# Swapping side chains on a minibinder for a bacterial fasciclin domain

The target is a bacterial fasciclin domain-containing protein.

Target sequence: MAGSQDVHAADIVEAASEAGQFTMLLQAVKQAGLEGKMKTPGPFTVFAPTDAAFSALPPEVSQRLMDPANKAELAGVLSYHVLAGRLLSADIAGKNAEVKALTGQGLVVNGEGEILTVNGAKVSTRDMITDNGVVHVIDEVLLPPTPVQPKM

Starting binder, 63 residues: SFKEKLKELGLTKDEFFDLNILMAALMDIHDREGGSFDSEEGKIMMRILDKMTDIQKDYLKDQ

Modelled complex:
Amino acid sequence: MAGSQDVHAADIVEAASEAGQFTMLLQAVKQAGLEGKMKTPGPFTVFAPTDAAFSALPPEVSQRLMDPANKAELAGVLSYHVLAGRLLSADIAGKNAEVKALTGQGLVVNGEGEILTVNGAKVSTRDMITDNGVVHVIDEVLLPPTPVQPKM
Amino acid sequence: SFKEKLKELGLTKDEFFDLNILMAALMDIHDREGGSFDSEEGKIMMRILDKMTDIQKDYLKDQ
Repeated sequence: MAGSQDVHAADIVEAASEAGQFTMLLQAVKQAGLEGKMKTPGPFTVFAPTDAAFSALPPEVSQRLMDPANKAELAGVLSYHVLAGRLLSADIAGKNAEVKALTGQGLVVNGEGEILTVNGAKVSTRDMITDNGVVHVIDEVLLPPTPVQPKM
Repeated sequence: SFKEKLKELGLTKDEFFDLNILMAALMDIHDREGGSFDSEEGKIMMRILDKMTDIQKDYLKDQ
């Protein structure tokens, strides 16, 4: 039996750390208490927004999400970027389909064009393979359908 | 096919995706309680999720 070494990252958190453009995502994952969950065997598919995608959020949205008092809301937003299951770009190619995030809410994956999108956000780098999943890099932070705002 | 596999399992589409979410939560709980994924329980969870991943890929093929 011929041996070969698997050289990709052990998990999605390690992959994002090694890539170096996900500093804000990784901080958010730790703050939301999700780091341990994302290191379990999964498999998971993560649509990972870059630091640029986070910086593009309206300041009031980013300030609210990163406020420690809103840990549960942050965890919900981050979990909206995650699917159970390993979905490669080849699985999405030619499709326009709804899949469910870990929040139970739908995401629309579209591979009909040359650029893959999720809820319209462009996938700039696809198929970053890890032992526990796949990362697809996106240029926008995905926000779940807005709940009814509480009274002022 | 996705439809045939779900029919064999007696599951609706929504139940299948809900089970994916529940299995991810169960793996998280197992890990937080100090459970090993090399244990019999951990191996069973991983095998189930591998099978569910194959079924999810069939769903996308049918789209």

All structures and binding effects here are computed, not measured.

## 1. Thr53Tyr

Is Thr53Tyr bad news for binding?

Yes, predicted binding suffers, so the starting design remains the baseline, the best design so far. The binder's Thr53, in helix 3, rests against Arg86 in a target loop. With tyrosine, no reliable pose emerges, perhaps because the ring needs more room than the site offers.

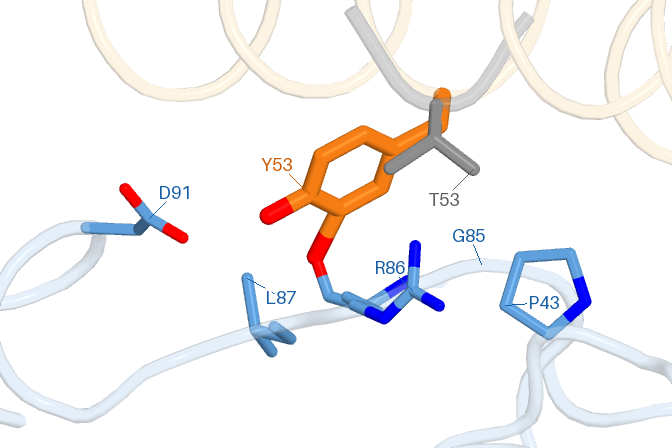
Thr53Tyr near target Arg86 and Leu87, with the old side chain gray, the new one orange and target residues blue. Dashes in these pictures mark polar contacts in a single prediction; only those that persist from model to model count as bonds in the text.

## 2. Asp28Glu

Does Asp28Glu gain or lose affinity against the baseline?

It loses predicted affinity and is dropped. Asp28, in binder helix 2, lies against the target's Lys37. Glutamate keeps the negative charge but leaves the pose uncertain, suggesting that length matters here.

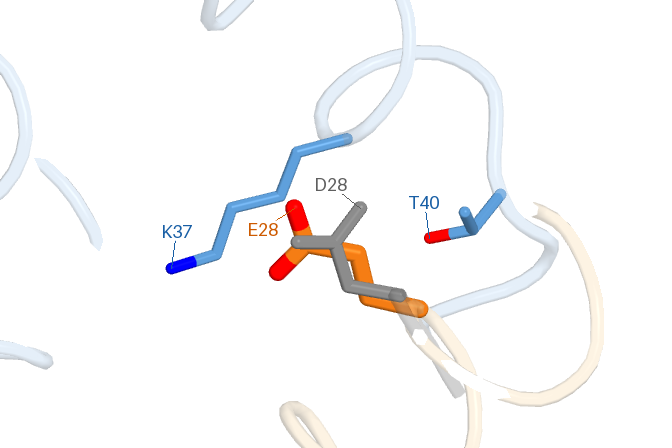
Asp28Glu beside target Lys37 and Thr40.

## 3. Phe37Ile

How does Phe37Ile look for binding?

Poor: modelled binding deteriorates, and Phe37 stays. This binder loop residue covers the target's Thr40 and Pro41, whereas the isoleucine variant has no dependable pose. Aromatic rings stack well on proline, which a smaller, branched side chain may be unable to match.

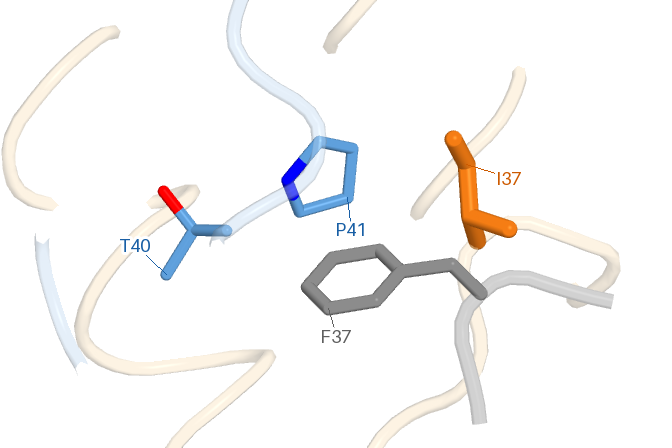
Phe37Ile beside target Thr40 and Pro41.

## 4. Gln56Leu

Is the effect of Gln56Leu on affinity positive, negative or null?

Positive in the prediction, making this the new baseline. Both side chains reach from binder helix 3 to the target's Leu87, but leucine is probably the better partner for that nonpolar surface. The binder's Asn20 also gains a hydrogen bond to the backbone of target Ala84.

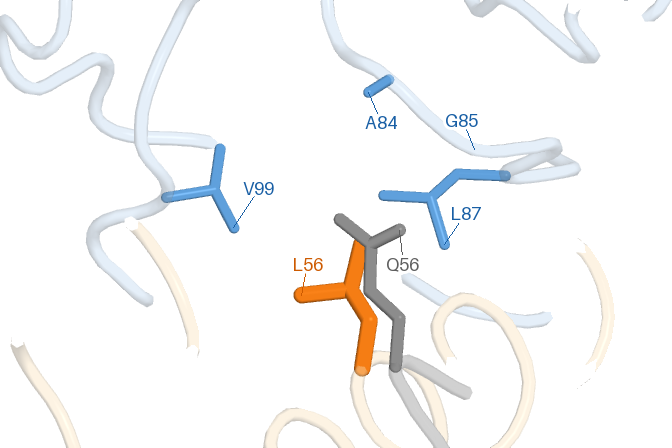
Gln56Leu among target Ala84, Gly85, Leu87 and Val99.

## 5. Met27Tyr

Should I worry about Met27Tyr?

Yes, binding is predicted to worsen sharply, so Met27 stays. From binder helix 2, it lies across the target's Pro41 and Gly42. Tyrosine gives no trustworthy pose; a rigid ring may not follow this loop as flexible methionine can.

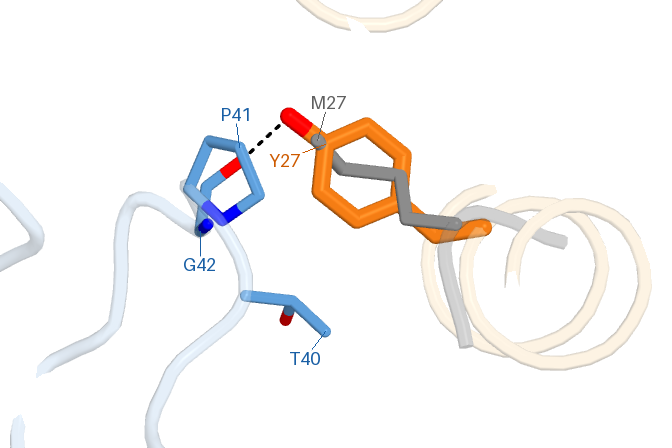
Met27Tyr beside target Thr40, Pro41 and Gly42.

## 6. Leu60Ile

Is Leu60Ile bad news for binding?

No, good news: predicted binding rises, and the swap joins the baseline. Leu60, in binder helix 3, touches the target's Leu87 and Asp91. Isoleucine keeps Leu87 and trades Asp91 for the strand residues Lys95, Ala97 and Val99. Its branching seems to fit this largely nonpolar patch better.

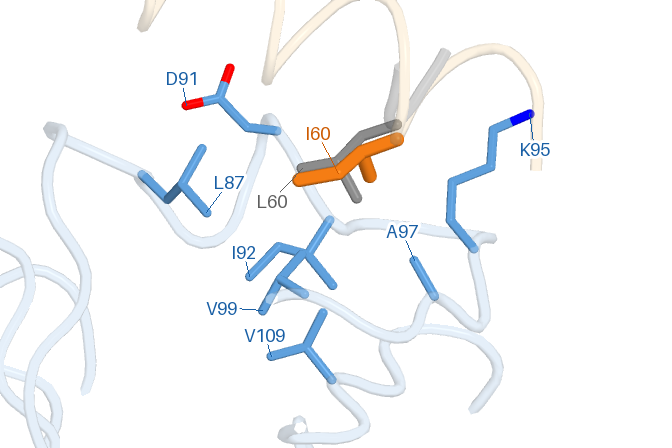
Leu60Ile among target Leu87, Asp91, Lys95, Ala97 and Val99.

## 7. Leu49Gln

Does Leu49Gln gain or lose affinity?

It gains a great deal of predicted affinity and becomes the baseline. Leu49, in binder helix 3, sits against the target's Pro43, while glutamine only grazes Gly42, Pro43 and Ala84. The binder's Asn20 now nestles against target Ala84, but these contacts don't readily explain so large a gain.

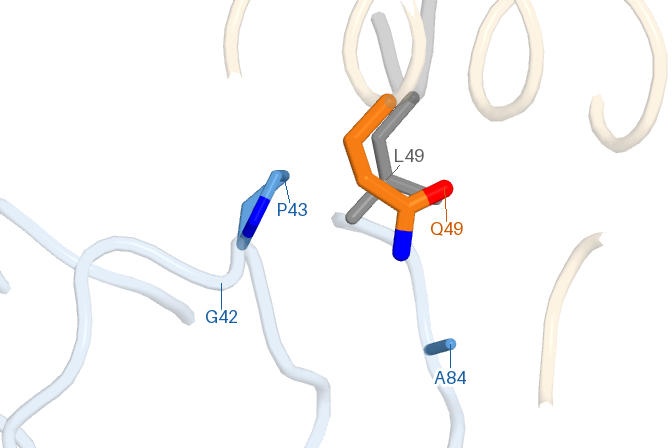
Leu49Gln near target Gly42, Pro43 and Ala84.

## 8. Thr53Leu

How does Thr53Leu look for binding?

Very poor: computed binding falls steeply, and the swap is dropped. The binder's Thr53 now meets target Gly85 and Arg86, whereas leucine merely brushes Arg86. Binder Asn20 also loses its packing with target Ala84, and binder Ile60 slips off target Ala97 and Val99. The extra bulk may be prying the surfaces apart.

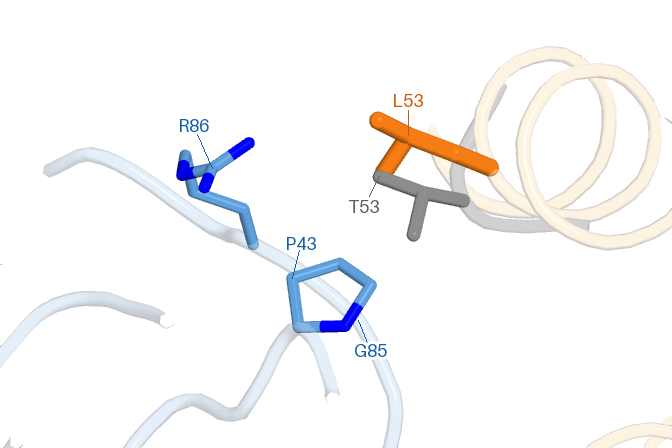
Thr53Leu beside target Pro43, Gly85 and Arg86.

## 9. Thr53Ser + Gln63Ile

Is the effect of Thr53Ser + Gln63Ile positive, negative or null?

Positive for predicted affinity, so both enter the baseline. Where threonine leaned on the target's Gly85 and Arg86, serine hydrogen-bonds to the Arg86 backbone. At the binder's C-terminus, isoleucine touches target Ala97 as glutamine did, offering it a more nonpolar partner. Binder Asn20 stops packing against target Ala84. Either swap, or both, could account for the gain.

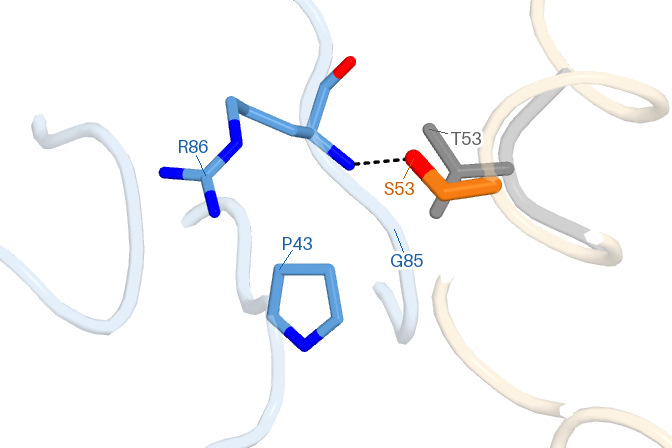
Thr53Ser beside target Pro43, Gly85 and Arg86.

## 10. Asp28Glu

Should I worry about Asp28Glu on the current baseline?

Yes, binding is again expected to weaken, and the binder keeps Asp28. Glutamate preserves the contact with target Lys37 and even adds a salt bridge to it, so the contacts don't explain the loss. An extra charge pair does not guarantee a better design.

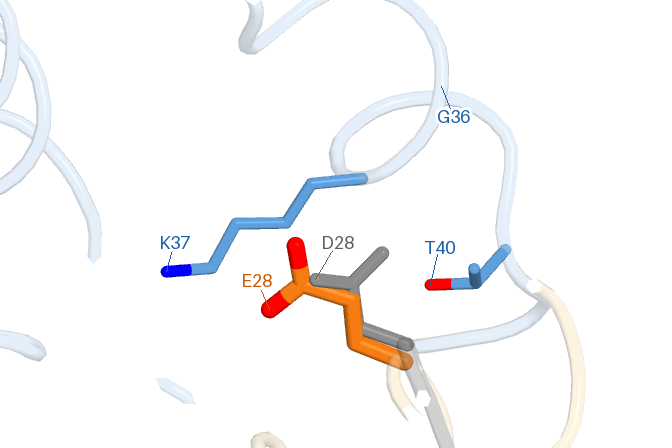
Asp28Glu near target Gly36, Lys37 and Thr40.

## 11. Asn20Arg + Arg32Lys

Is Asn20Arg + Arg32Lys bad news for binding?

Yes, modelled binding suffers, and neither helix 2 swap is kept. Arg20 retains asparagine's hydrogen bond to the target's Ala84 backbone and adds packing there. Lys32 loses arginine's hydrogen bond to the target's Gly33 backbone and finds no lasting replacement. Meanwhile, binder Gln49 settles onto target Pro43, and binder Ile60 leaves target Val99. The lost bond is a plausible cause, but the swaps' effects can't be separated.

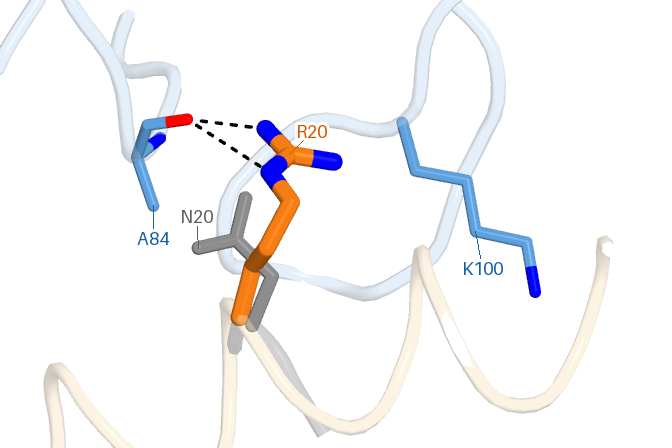
Asn20Arg near target Ala84 and Lys100.

## 12. Phe17Val + Ala25Lys

Does Phe17Val + Ala25Lys gain or lose affinity?

It loses much of its predicted affinity, and the baseline stands. In binder helix 2, Phe17 lies along the target's Lys100, while Ala25 has no consistent target contact. The variant yields no convincing pose. Valine may be too short to reach Lys100, or the added lysine may be disruptive; neither is tested alone.

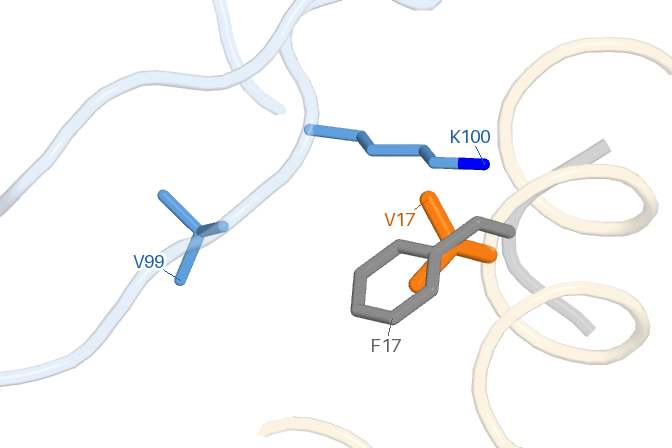
Phe17Val beside target Val99 and Lys100.

## 13. Phe17Tyr

How does Phe17Tyr look for binding?

Poor: predicted binding deteriorates, so the binder keeps Phe17. Tyrosine holds the contact with target Lys100 and also reaches Val99, which leaves the loss unexplained. Possibly its hydroxyl gives up water without finding a good partner.

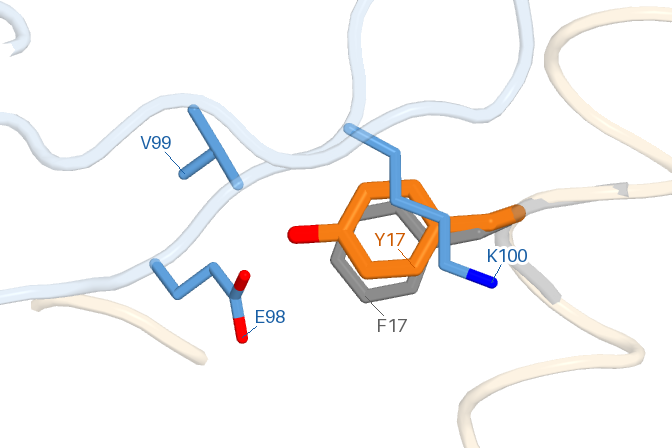
Phe17Tyr beside target Glu98, Val99 and Lys100.

## 14. Leu56Asp

Is the effect of Leu56Asp positive, negative or null?

Strongly negative in the prediction, so the swap is discarded. The binder's Leu56 covers target Leu87, and with aspartate no reliable pose remains. Burying a charge against that nonpolar side chain is probably costly.

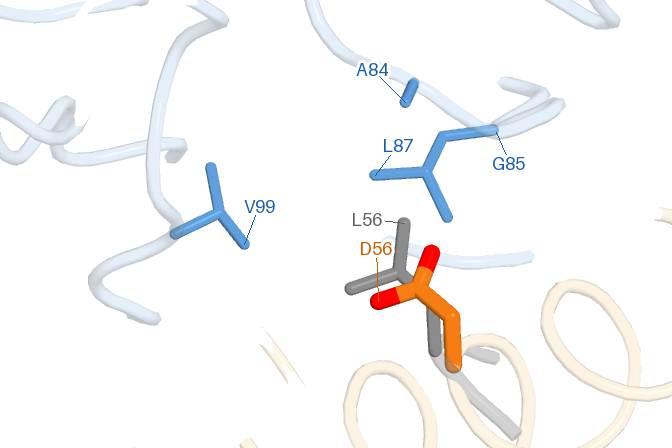
Leu56Asp, laid onto the earlier design's pose, among target Ala84, Gly85, Leu87 and Val99.

## 15. Ser53Trp

Should I worry about Ser53Trp?

Yes, binding is predicted to worsen greatly, and the binder keeps Ser53. Tryptophan removes the hydroxyl that can bond to the target's Arg86 backbone, and the pose becomes uncertain. As with tyrosine and leucine, the side chain is probably too big.

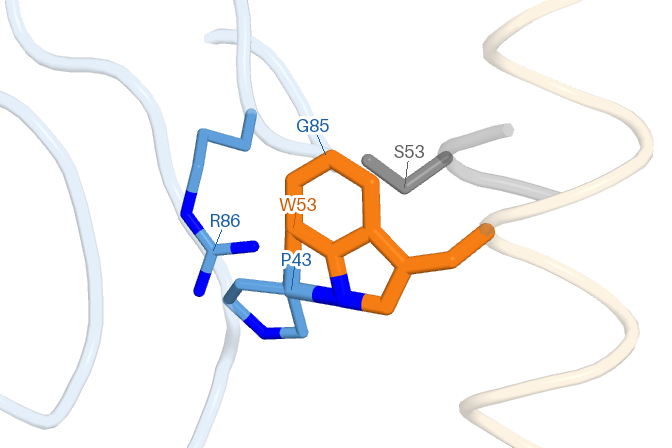
Ser53Trp beside target Pro43, Gly85 and Arg86.

## 16. Leu56Gln

Is Leu56Gln bad news for binding?

Yes, computed binding suffers, so the binder keeps Leu56. Restoring glutamine trades the contact with target Leu87 for a hydrogen bond to the target's Ala84 backbone. Binder Met27 shifts from target Pro41 to Gly42, while binder Gln49 and Ser53 pick up target Pro43 and Gly85, respectively. These additions apparently don't make up for the lost nonpolar packing.

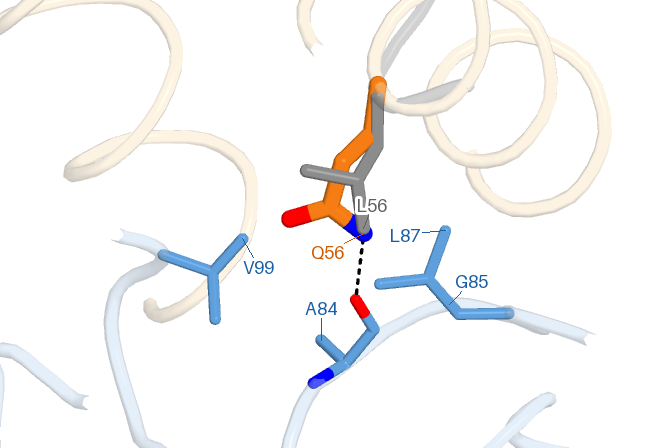
Leu56Gln among target Ala84, Gly85, Leu87 and Val99.

## What does this target want from a binder?

The best design is variant 9, carrying Leu49Gln + Thr53Ser + Gln56Leu + Leu60Ile + Gln63Ile. It is predicted to bind far better than the start, with a confidently modelled interface.

Final binder: SFKEKLKELGLTKDEFFDLNILMAALMDIHDREGGSFDSEEGKIMMRIQDKMSDILKDYIKDI

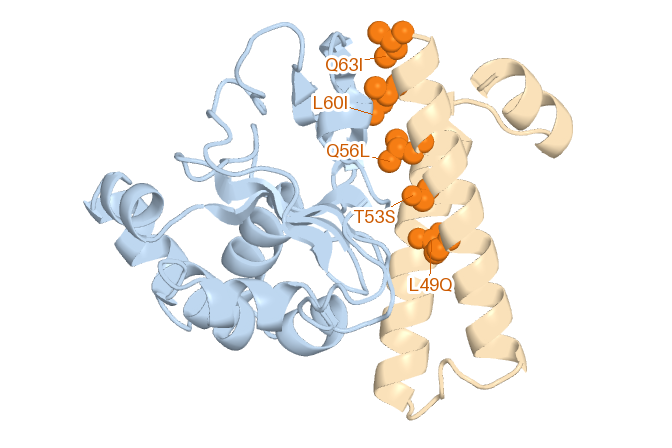
The final complex, with the target pale blue, the binder pale orange and side chains that differ from the start as orange spheres.

The predictions favor nonpolar side chains around the target's Leu87: leucine at binder position 56 and isoleucine at 60, which also reaches target Lys95 and Val99. Position 53 seems to need something small and polar, such as serine or threonine, against the Arg86 loop. Glutamine is strongly favored over leucine at 49, for unclear reasons. Isoleucine at 63, against target Ala97, is supported only together with Ser53.

Elsewhere, they favor keeping the binder's Met27 and Phe37 on target Pro41, Phe17 on target Lys100, and Asp28 on target Lys37. Binder Asn20 and Arg32 hydrogen-bond to the target backbone and fare better than their paired replacements. Other contacts go untested, including binder Ile21 on target Leu102, Met46 on target Pro41, and Lys57 in a salt bridge with target Asp91.

The predictions argue against bulk at binder position 53, polarity or charge at 56, tyrosine at 17 or 27, isoleucine at 37 and glutamate at 28, even where such a swap adds a contact.